# Side-chain changes in a minibinder against a peptidase A2 domain protein

The target was a peptidase A2 domain-containing protein from Bacillota.

Target sequence: MKIEYREGLLFTSVDLVYQGRRKKINNIVIDTGASETIISSDIVEDLDIFADPNDKIVSYYGVGGSIHNAFVKTIDEIKIGESKIKKAELDFGLIDINGEINGLLGLDILIDTEVIIDLKNMILKF

Starting minibinder sequence: NFFKMTAEELIDFVEKAPKRKNALFLFFEGLSQYEQLVAKGEMTDEQIEYVAENLEELKEVAERQR

Backbone model:
Amino acid sequence: MKIEYREGLLFTSVDLVYQGRRKKINNIVIDTGASETIISSDIVEDLDIFADPNDKIVSYYGVGGSIHNAFVKTIDEIKIGESKIKKAELDFGLIDINGEINGLLGLDILIDTEVIIDLKNMILKF
Amino acid sequence: NFFKMTAEELIDFVEKAPKRKNALFLFFEGLSQYEQLVAKGEMTDEQIEYVAENLEELKEVAERQR
């Protein structure tokens, strides 16, 4: 599976499935420094992934010490290349006001997929 | 990797948010960013009033979305 290296970041894509709706999400940053995966809430509105009053809320620290909130949803499936994780708990929030980054793929998902990040060949191996 | 919203960026955010389907979350996050900027003294009185009015409108939109 291809990795795109640009602007100092490693980009890939994922597929999400929620309540029978599927979407491929591009411009996902591979982030081994993140413990949890977060997806842009903007890019998943057409999957009907919305905050609701009972959703768990988590907080992230941003540039300059700002605090950003995310809502938590259990997604039916996240797929990365050949690897699928069912019933994945993911965070959703505002991560890039310019819309160039659609998510951070963190250790929670990376470890569960058993992926190998091959920086020599710029690929993900499963 | 998260960026700090400036007062100008918050204004643009609250102007656009009522047209979005996820209004409940956008209200919650917009209010959070507003409170942080107000607490840091990073908004003029005019910006405070304008954003507060737009957040109230966004709250009403969120309530209508269920």

All structures and outcomes here were computed rather than measured, with each design judged at its predicted interface.

## The second helix and the N-terminal loop

Lys40→Arg, in the binder's second helix, was predicted to strengthen binding greatly. Lys40 had only grazed target Gly64, and arginine found no stable partner, although binder Arg20 gained packing against target Glu45. These contacts did not explain so large a gain. Arg40 was carried forward.

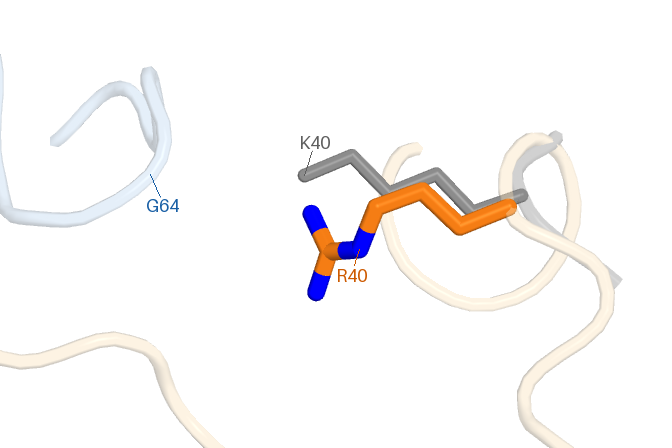
Lys40→Arg near target Gly64, with the old side chain in gray, the new one in orange and the target in blue. These views use one predicted model apiece and draw its polar contacts as dashes; some don't hold up in repeat predictions, and the text doesn't count them.

Phe2→Leu, in the N-terminal loop, was strongly disfavored against the best design so far. The ring had rested against target Ile38, Tyr60 and His68, while its backbone hydrogen-bonded to that of Val63. The variant could not be placed reliably on the target, perhaps because leucine offered less surface to those aromatic neighbors.

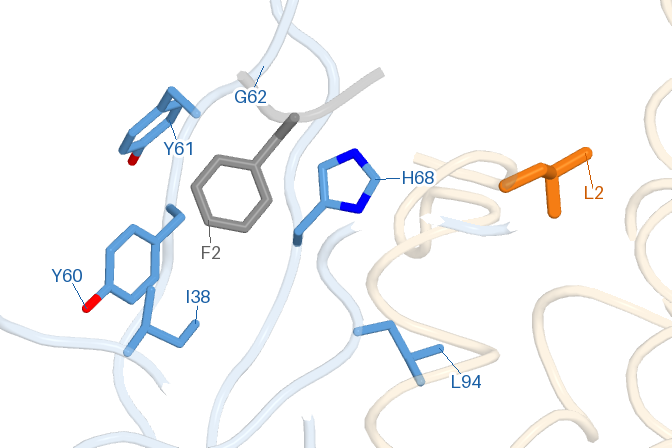
Phe2→Leu, laid onto the earlier pose, with target Ile38, Tyr60 and His68.

Phe2→Met together with Arg20→Asp was also far inferior by the score, and its binding mode was uncertain. Binder Arg20, in the loop before the second helix, had formed salt bridges with target Asp42 and Glu45. Aspartate would probably repel both, but its effect could not be separated from the loss of the ring.

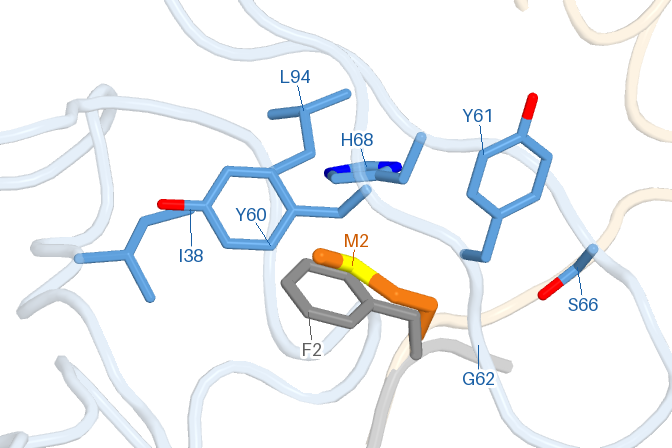
Phe2→Met with target Ile38, Tyr60, His68 and Leu94.

The calculation strongly disfavored Phe2→Val combined with Phe25→Ser and produced no dependable complex. Binder Phe25, on the second helix, had nestled among target Ser41, Ala51, Asn69, Ala70, Phe71 and Gly93. Shrinking both aromatic residues presumably removed much buried nonpolar surface, though neither change could be blamed alone.

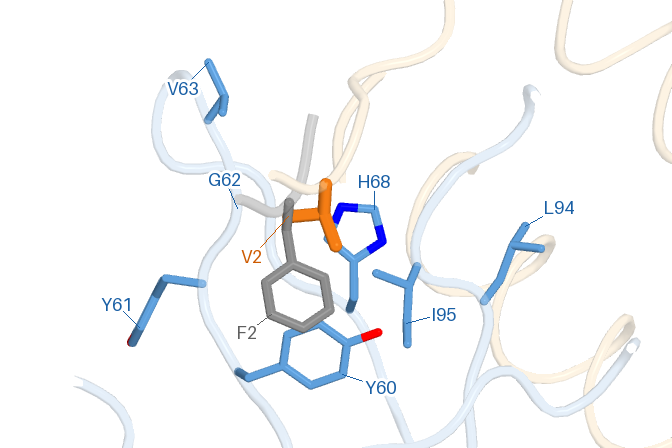
Phe2→Val with target Tyr60, Val63 and His68.

## The center of the interface and its neighboring loop

Glu29→Tyr, in the second helix, underperformed by a wide margin in silico. Glutamate had hydrogen-bonded to both the backbone and side chain of target Asn69 and touched Leu94. With tyrosine the binder's position was unresolved, suggesting that a bulky phenol could not reproduce the bonds of a compact carboxylate.

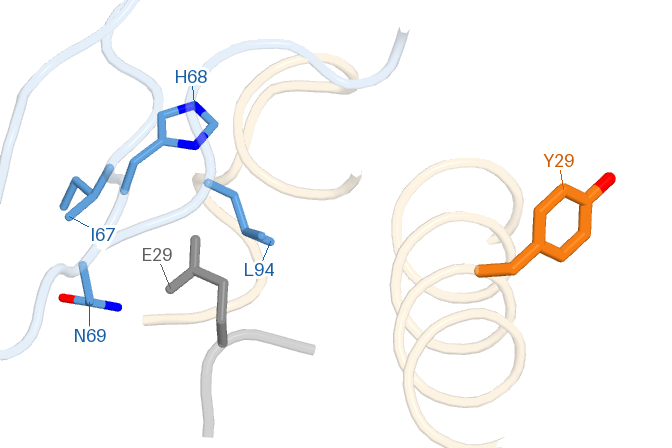
Glu29→Tyr, superimposed on the earlier pose, with target His68, Asn69 and Leu94.

Asn22→Ile with Arg66→Met was predicted to weaken binding sharply, and no trustworthy arrangement emerged. Binder Asn22, just before the second helix, had lain against target Glu45 and Phe50 and hydrogen-bonded to the backbone of Ala51. The binder's C-terminal Arg66 had touched target Pro53. Isoleucine's side chain cannot form hydrogen bonds, a plausible cost that this pair did not isolate.

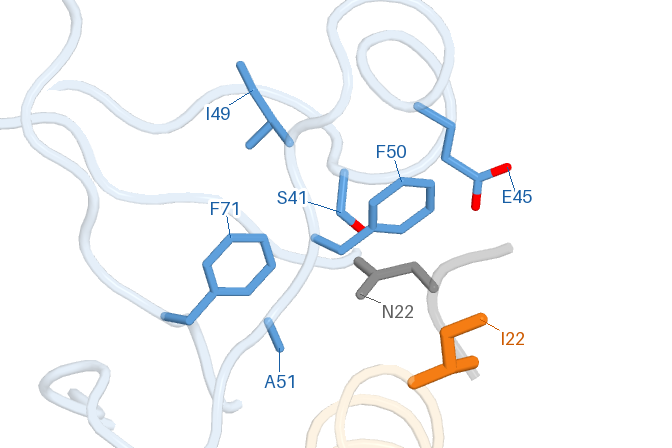
Asn22→Ile with target Glu45, Phe50 and Ala51.

Phe25→Gln was far inferior by the score to the best design so far. Glutamine still reached target Phe71 and Gly93 but lost Ser41, Ala51, Asn69 and Ala70. Elsewhere, binder Arg20 lost its salt bridge to target Glu45 and binder Glu9 left target Ile97, while new contacts from the N-terminal loop did not compensate. The site apparently suited a broad nonpolar ring better than a flexible amide.

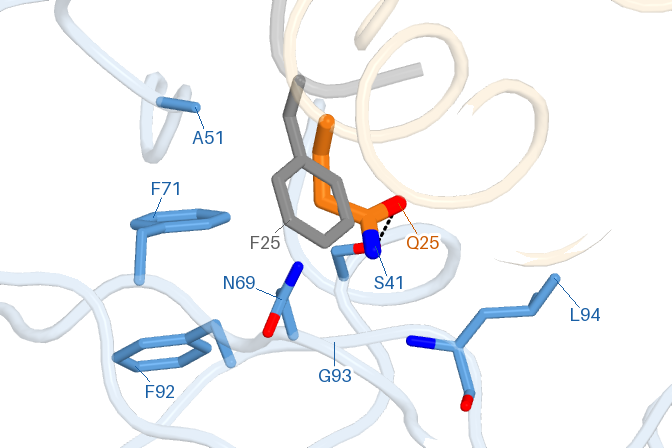
Phe25→Gln with target Ser41, Ala51, Asn69, Phe71 and Gly93.

Pairing Asn22→Leu with Phe28→Ser was heavily disfavored and left the docking in doubt. Binder Phe28, on the second helix, had covered target Ile57 and Asn69. Serine was probably too small to do the same, and leucine lacked the amide that had bonded to target Ala51. Either loss, or both, could have mattered.

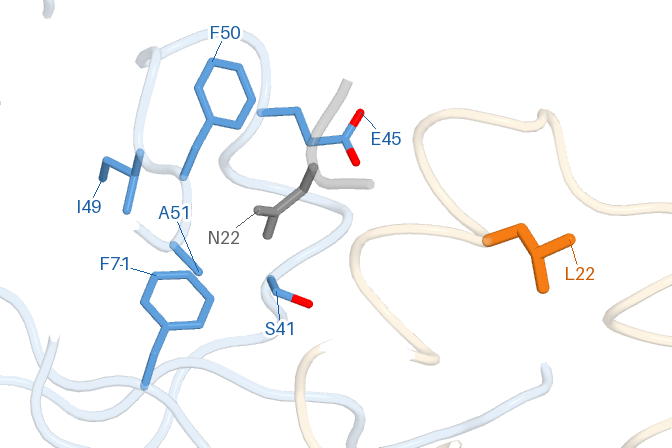
Asn22→Leu, laid onto the earlier pose, with target Glu45, Phe50 and Ala51.

## The target strand around His68 and the binder's termini

Phe3→Glu, in the N-terminal loop, was predicted to weaken binding greatly. Phe3 had made a backbone hydrogen bond to target His68 and leaned on Ile95, Asp96 and Ile97. The variant had no reliable placement, plausibly because a negative charge suited neither the two isoleucines nor the aspartate between them.

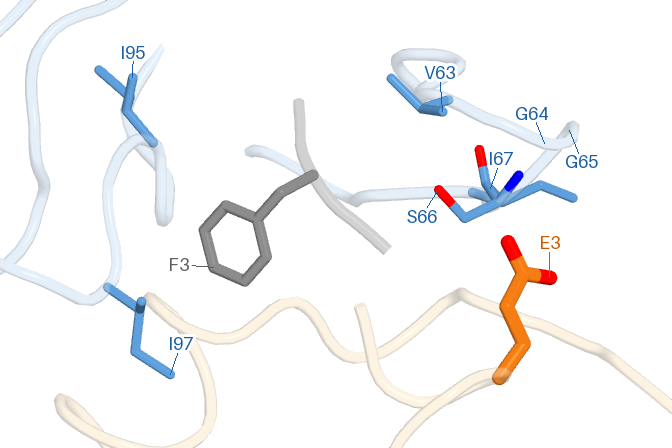
Phe3→Glu, overlaid on the earlier pose, with target Val63, Ser66, Ile95 and Ile97.

Gln36→Val, in the second helix, underperformed badly in silico, with the complex again poorly defined. Glutamine had lain against target Ile67 and hydrogen-bonded to its backbone. Valine is shorter, has no polar group and is less suited to helices, any of which might have contributed.

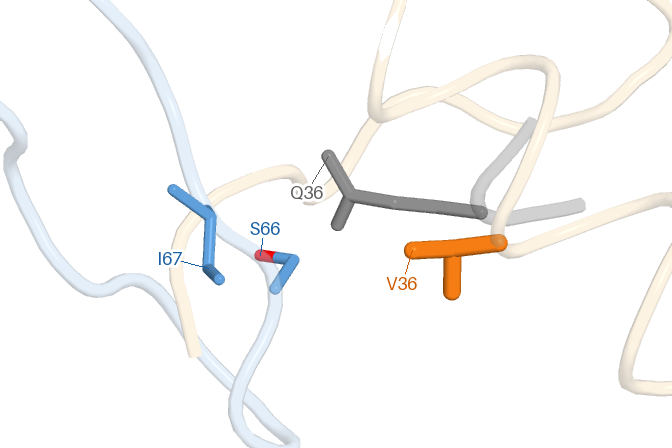
Gln36→Val, overlaid on the earlier pose, with target Ser66 and Ile67.

Arg66→Gln, at the C-terminus, outperformed the best design so far in silico. Both side chains touched target Pro53, so the contacts offered no clear reason, showing only that this contact did not need a positive charge. Gln66 was kept alongside Arg40.

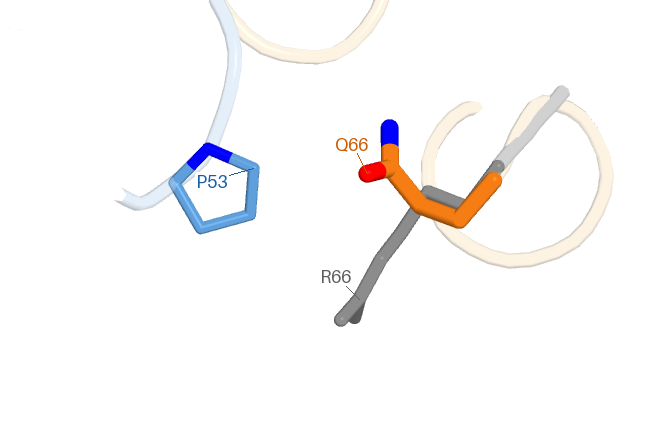
Arg66→Gln beside target Pro53.

Phe2→Leu, tried on this updated design, was strongly disfavored by the calculation. Here the ring had contacted target Leu94 and Ile95 as well as Ile38, Tyr60 and His68. The binder could not be docked with confidence, suggesting again that leucine alone did not replace the ring on this patch.

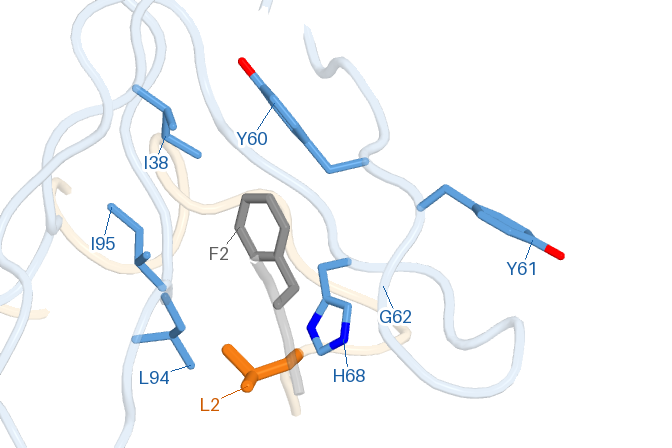
Phe2→Leu, superimposed on the earlier pose, with target Ile38, Tyr60, His68 and Ile95.

## The surface around target Ala51 and Asn69

Asn22→Trp was far inferior by the score and yielded no convincing complex. Asparagine had fitted against target Glu45 and Phe50, bonding to Glu45 through its own backbone and also to the backbone of Ala51. A large indole probably could not preserve that geometry.

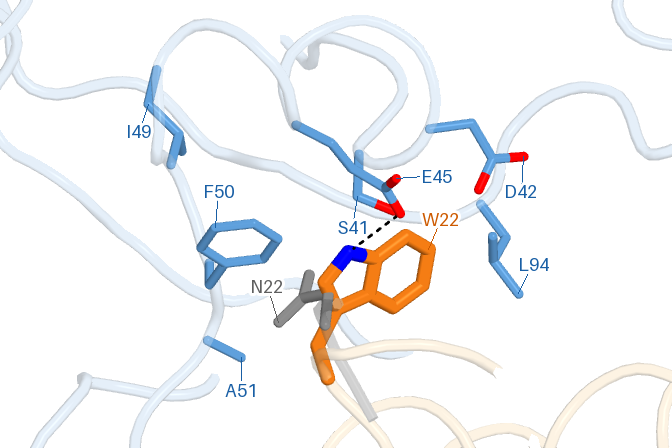
Asn22→Trp with target Glu45, Phe50 and Ala51.

Phe25→Met with Glu29→Gln was predicted to weaken binding substantially, and the binder's orientation became uncertain. Methionine kept nonpolar character but lacked the flat ring that had met target Phe71 and Gly93. Glutamine removed a charge and put a hydrogen-bond donor in place of an acceptor in the group that had bonded to target Asn69. Their separate costs remained unknown.

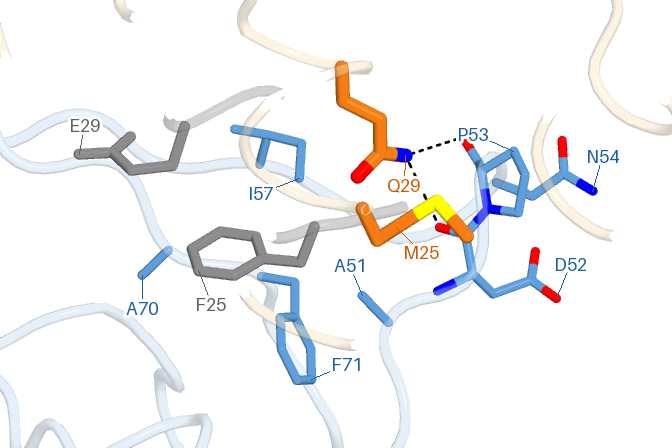
Phe25→Met and Glu29→Gln with target Ala51, Pro53, Ile57 and Phe71.

Asn22→Met underperformed the best design so far by a large margin in silico. Methionine contacted target Phe50, Ala51 and Phe71, but the hydrogen bonds to Glu45 and Ala51 disappeared. Binder Arg20, Leu24 and Phe25 also lost packing with target Glu45, Asp52 and Ser41, respectively. New contacts from binder Phe3 and Gln33 to target His68 did not make up for this, and asparagine seemed to help seat its neighbors.

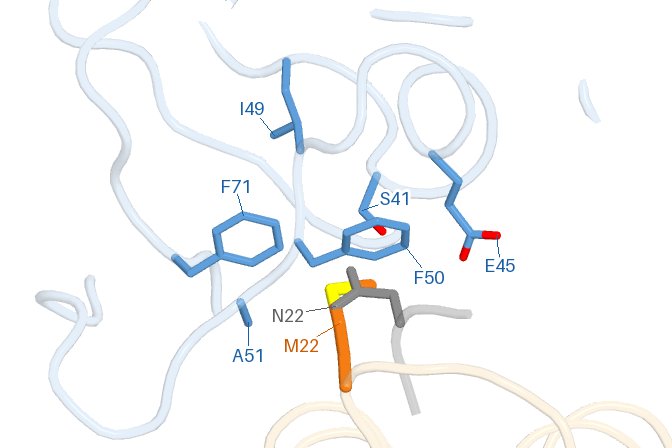
Asn22→Met with target Glu45, Phe50, Ala51 and Phe71.

## The binder's loops and first helix

The calculation heavily disfavored Phe2→Asp with Arg20→Trp and found no secure placement for it. One change brought a charge to the largely nonpolar patch around target Ile38 and Tyr60. The other removed the positive partner of target Asp42 and Glu45. Both were plausible liabilities.

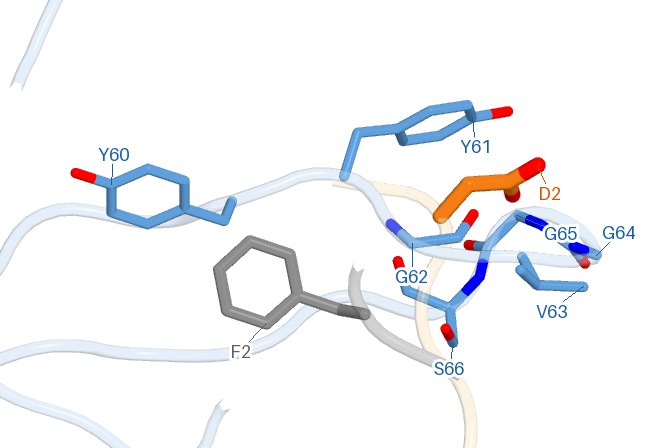
Phe2→Asp, laid onto the earlier pose, with target Tyr60, Gly62 and Val63.

Phe2→Leu with Phe13→Leu was superior by the score to the best design so far. The N-terminal loop rearranged, with Leu2 settling against target Ile95, Asp96, Ile101 and Leu104. Binder Phe3 left target Asp96 and Ile97 and took over the packing against Ile38, Tyr60 and His68, so that patch still held an aromatic ring. In the first helix, Leu13 only brushed target Leu94, where Phe13 had rested, and binder Glu29 lost its contact with that residue.

Because Phe2→Leu alone had been strongly disfavored in the same design, its effect depended on position 13. The smaller residue there may have allowed the loop to shift, but Phe13→Leu was never tested alone. Both changes were carried forward.

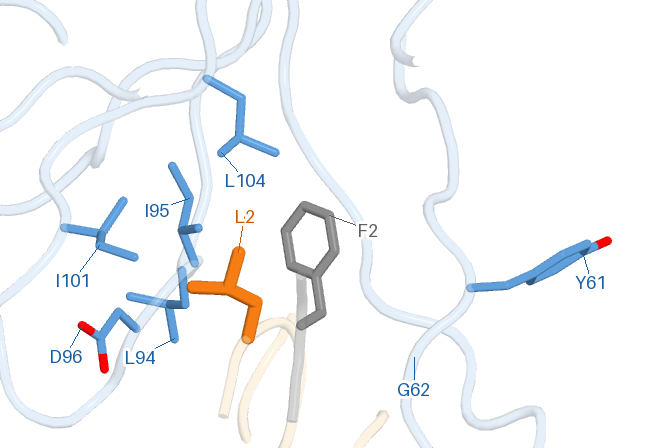
Phe2→Leu with target Ile95, Asp96, Ile101 and Leu104.

Asn22→Tyr was predicted to weaken binding greatly. Tyrosine touched target Phe50 and Ala51 but made neither of asparagine's hydrogen bonds. As with methionine, binder Arg20, Leu24 and Phe25 lost packing, although Leu13 gained contact with target Leu94. Added bulk again appeared to be a poor trade for a small polar side chain.

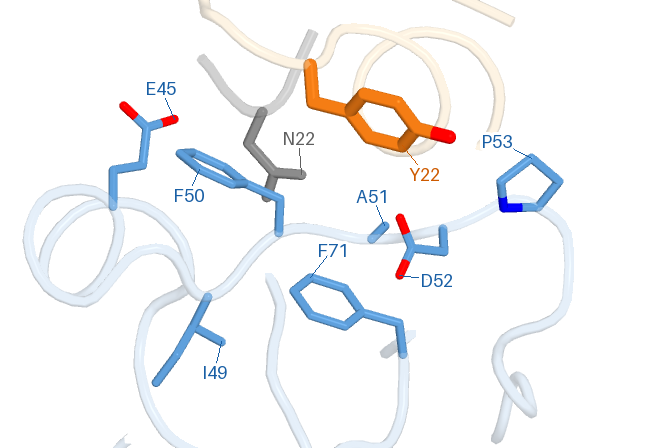
Asn22→Tyr with target Glu45, Phe50 and Ala51.

## The interface as a whole

The best design overall carried Phe2→Leu, Phe13→Leu, Lys40→Arg and Arg66→Gln. It was far superior to the start by the score, and its interface was predicted with confidence.

Final sequence: NLFKMTAEELIDLVEKAPKRKNALFLFFEGLSQYEQLVARGEMTDEQIEYVAENLEELKEVAERQQ

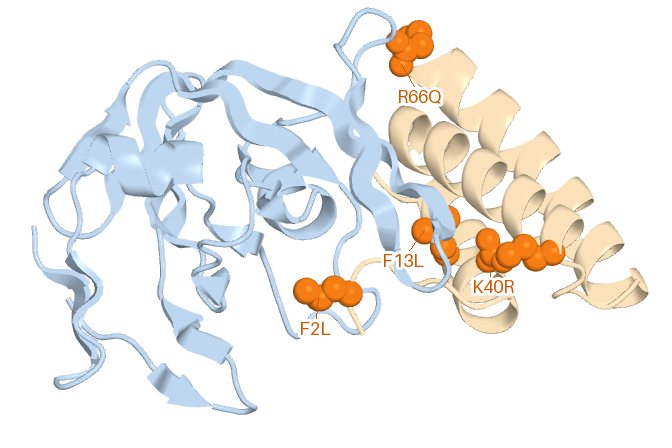
The whole final complex, with the target in pale blue, the binder in pale orange and side chains that differ from the start as orange spheres.

The predictions favored a binder with two aromatic anchors. One was Phe25, against target Ala51, Phe71 and Gly93. The other was an N-terminal phenylalanine against target Ile38, Tyr60 and His68, supplied in the best design by Phe3, with Leu2 covering the adjacent nonpolar surface. Leucine at position 2 was favored only together with Leu13.

Around these anchors, the predictions favored polar side chains that could reach the target's backbone: Asn22 to Ala51, Glu29 to Asn69 and Gln36 to Ile67. The best design also retained the positive Arg20 opposite target Asp42 and Glu45, and the aromatic Phe28 over target Ile57, though neither was changed in isolation. Arg40 and Gln66 were preferred for reasons the contacts left unclear. The calculations argued against a hydrophobic or bulky replacement for Asn22, a small or polar residue at position 25, an acidic residue in place of an N-terminal ring, and the loss of side chains that hydrogen-bonded to the target's backbone.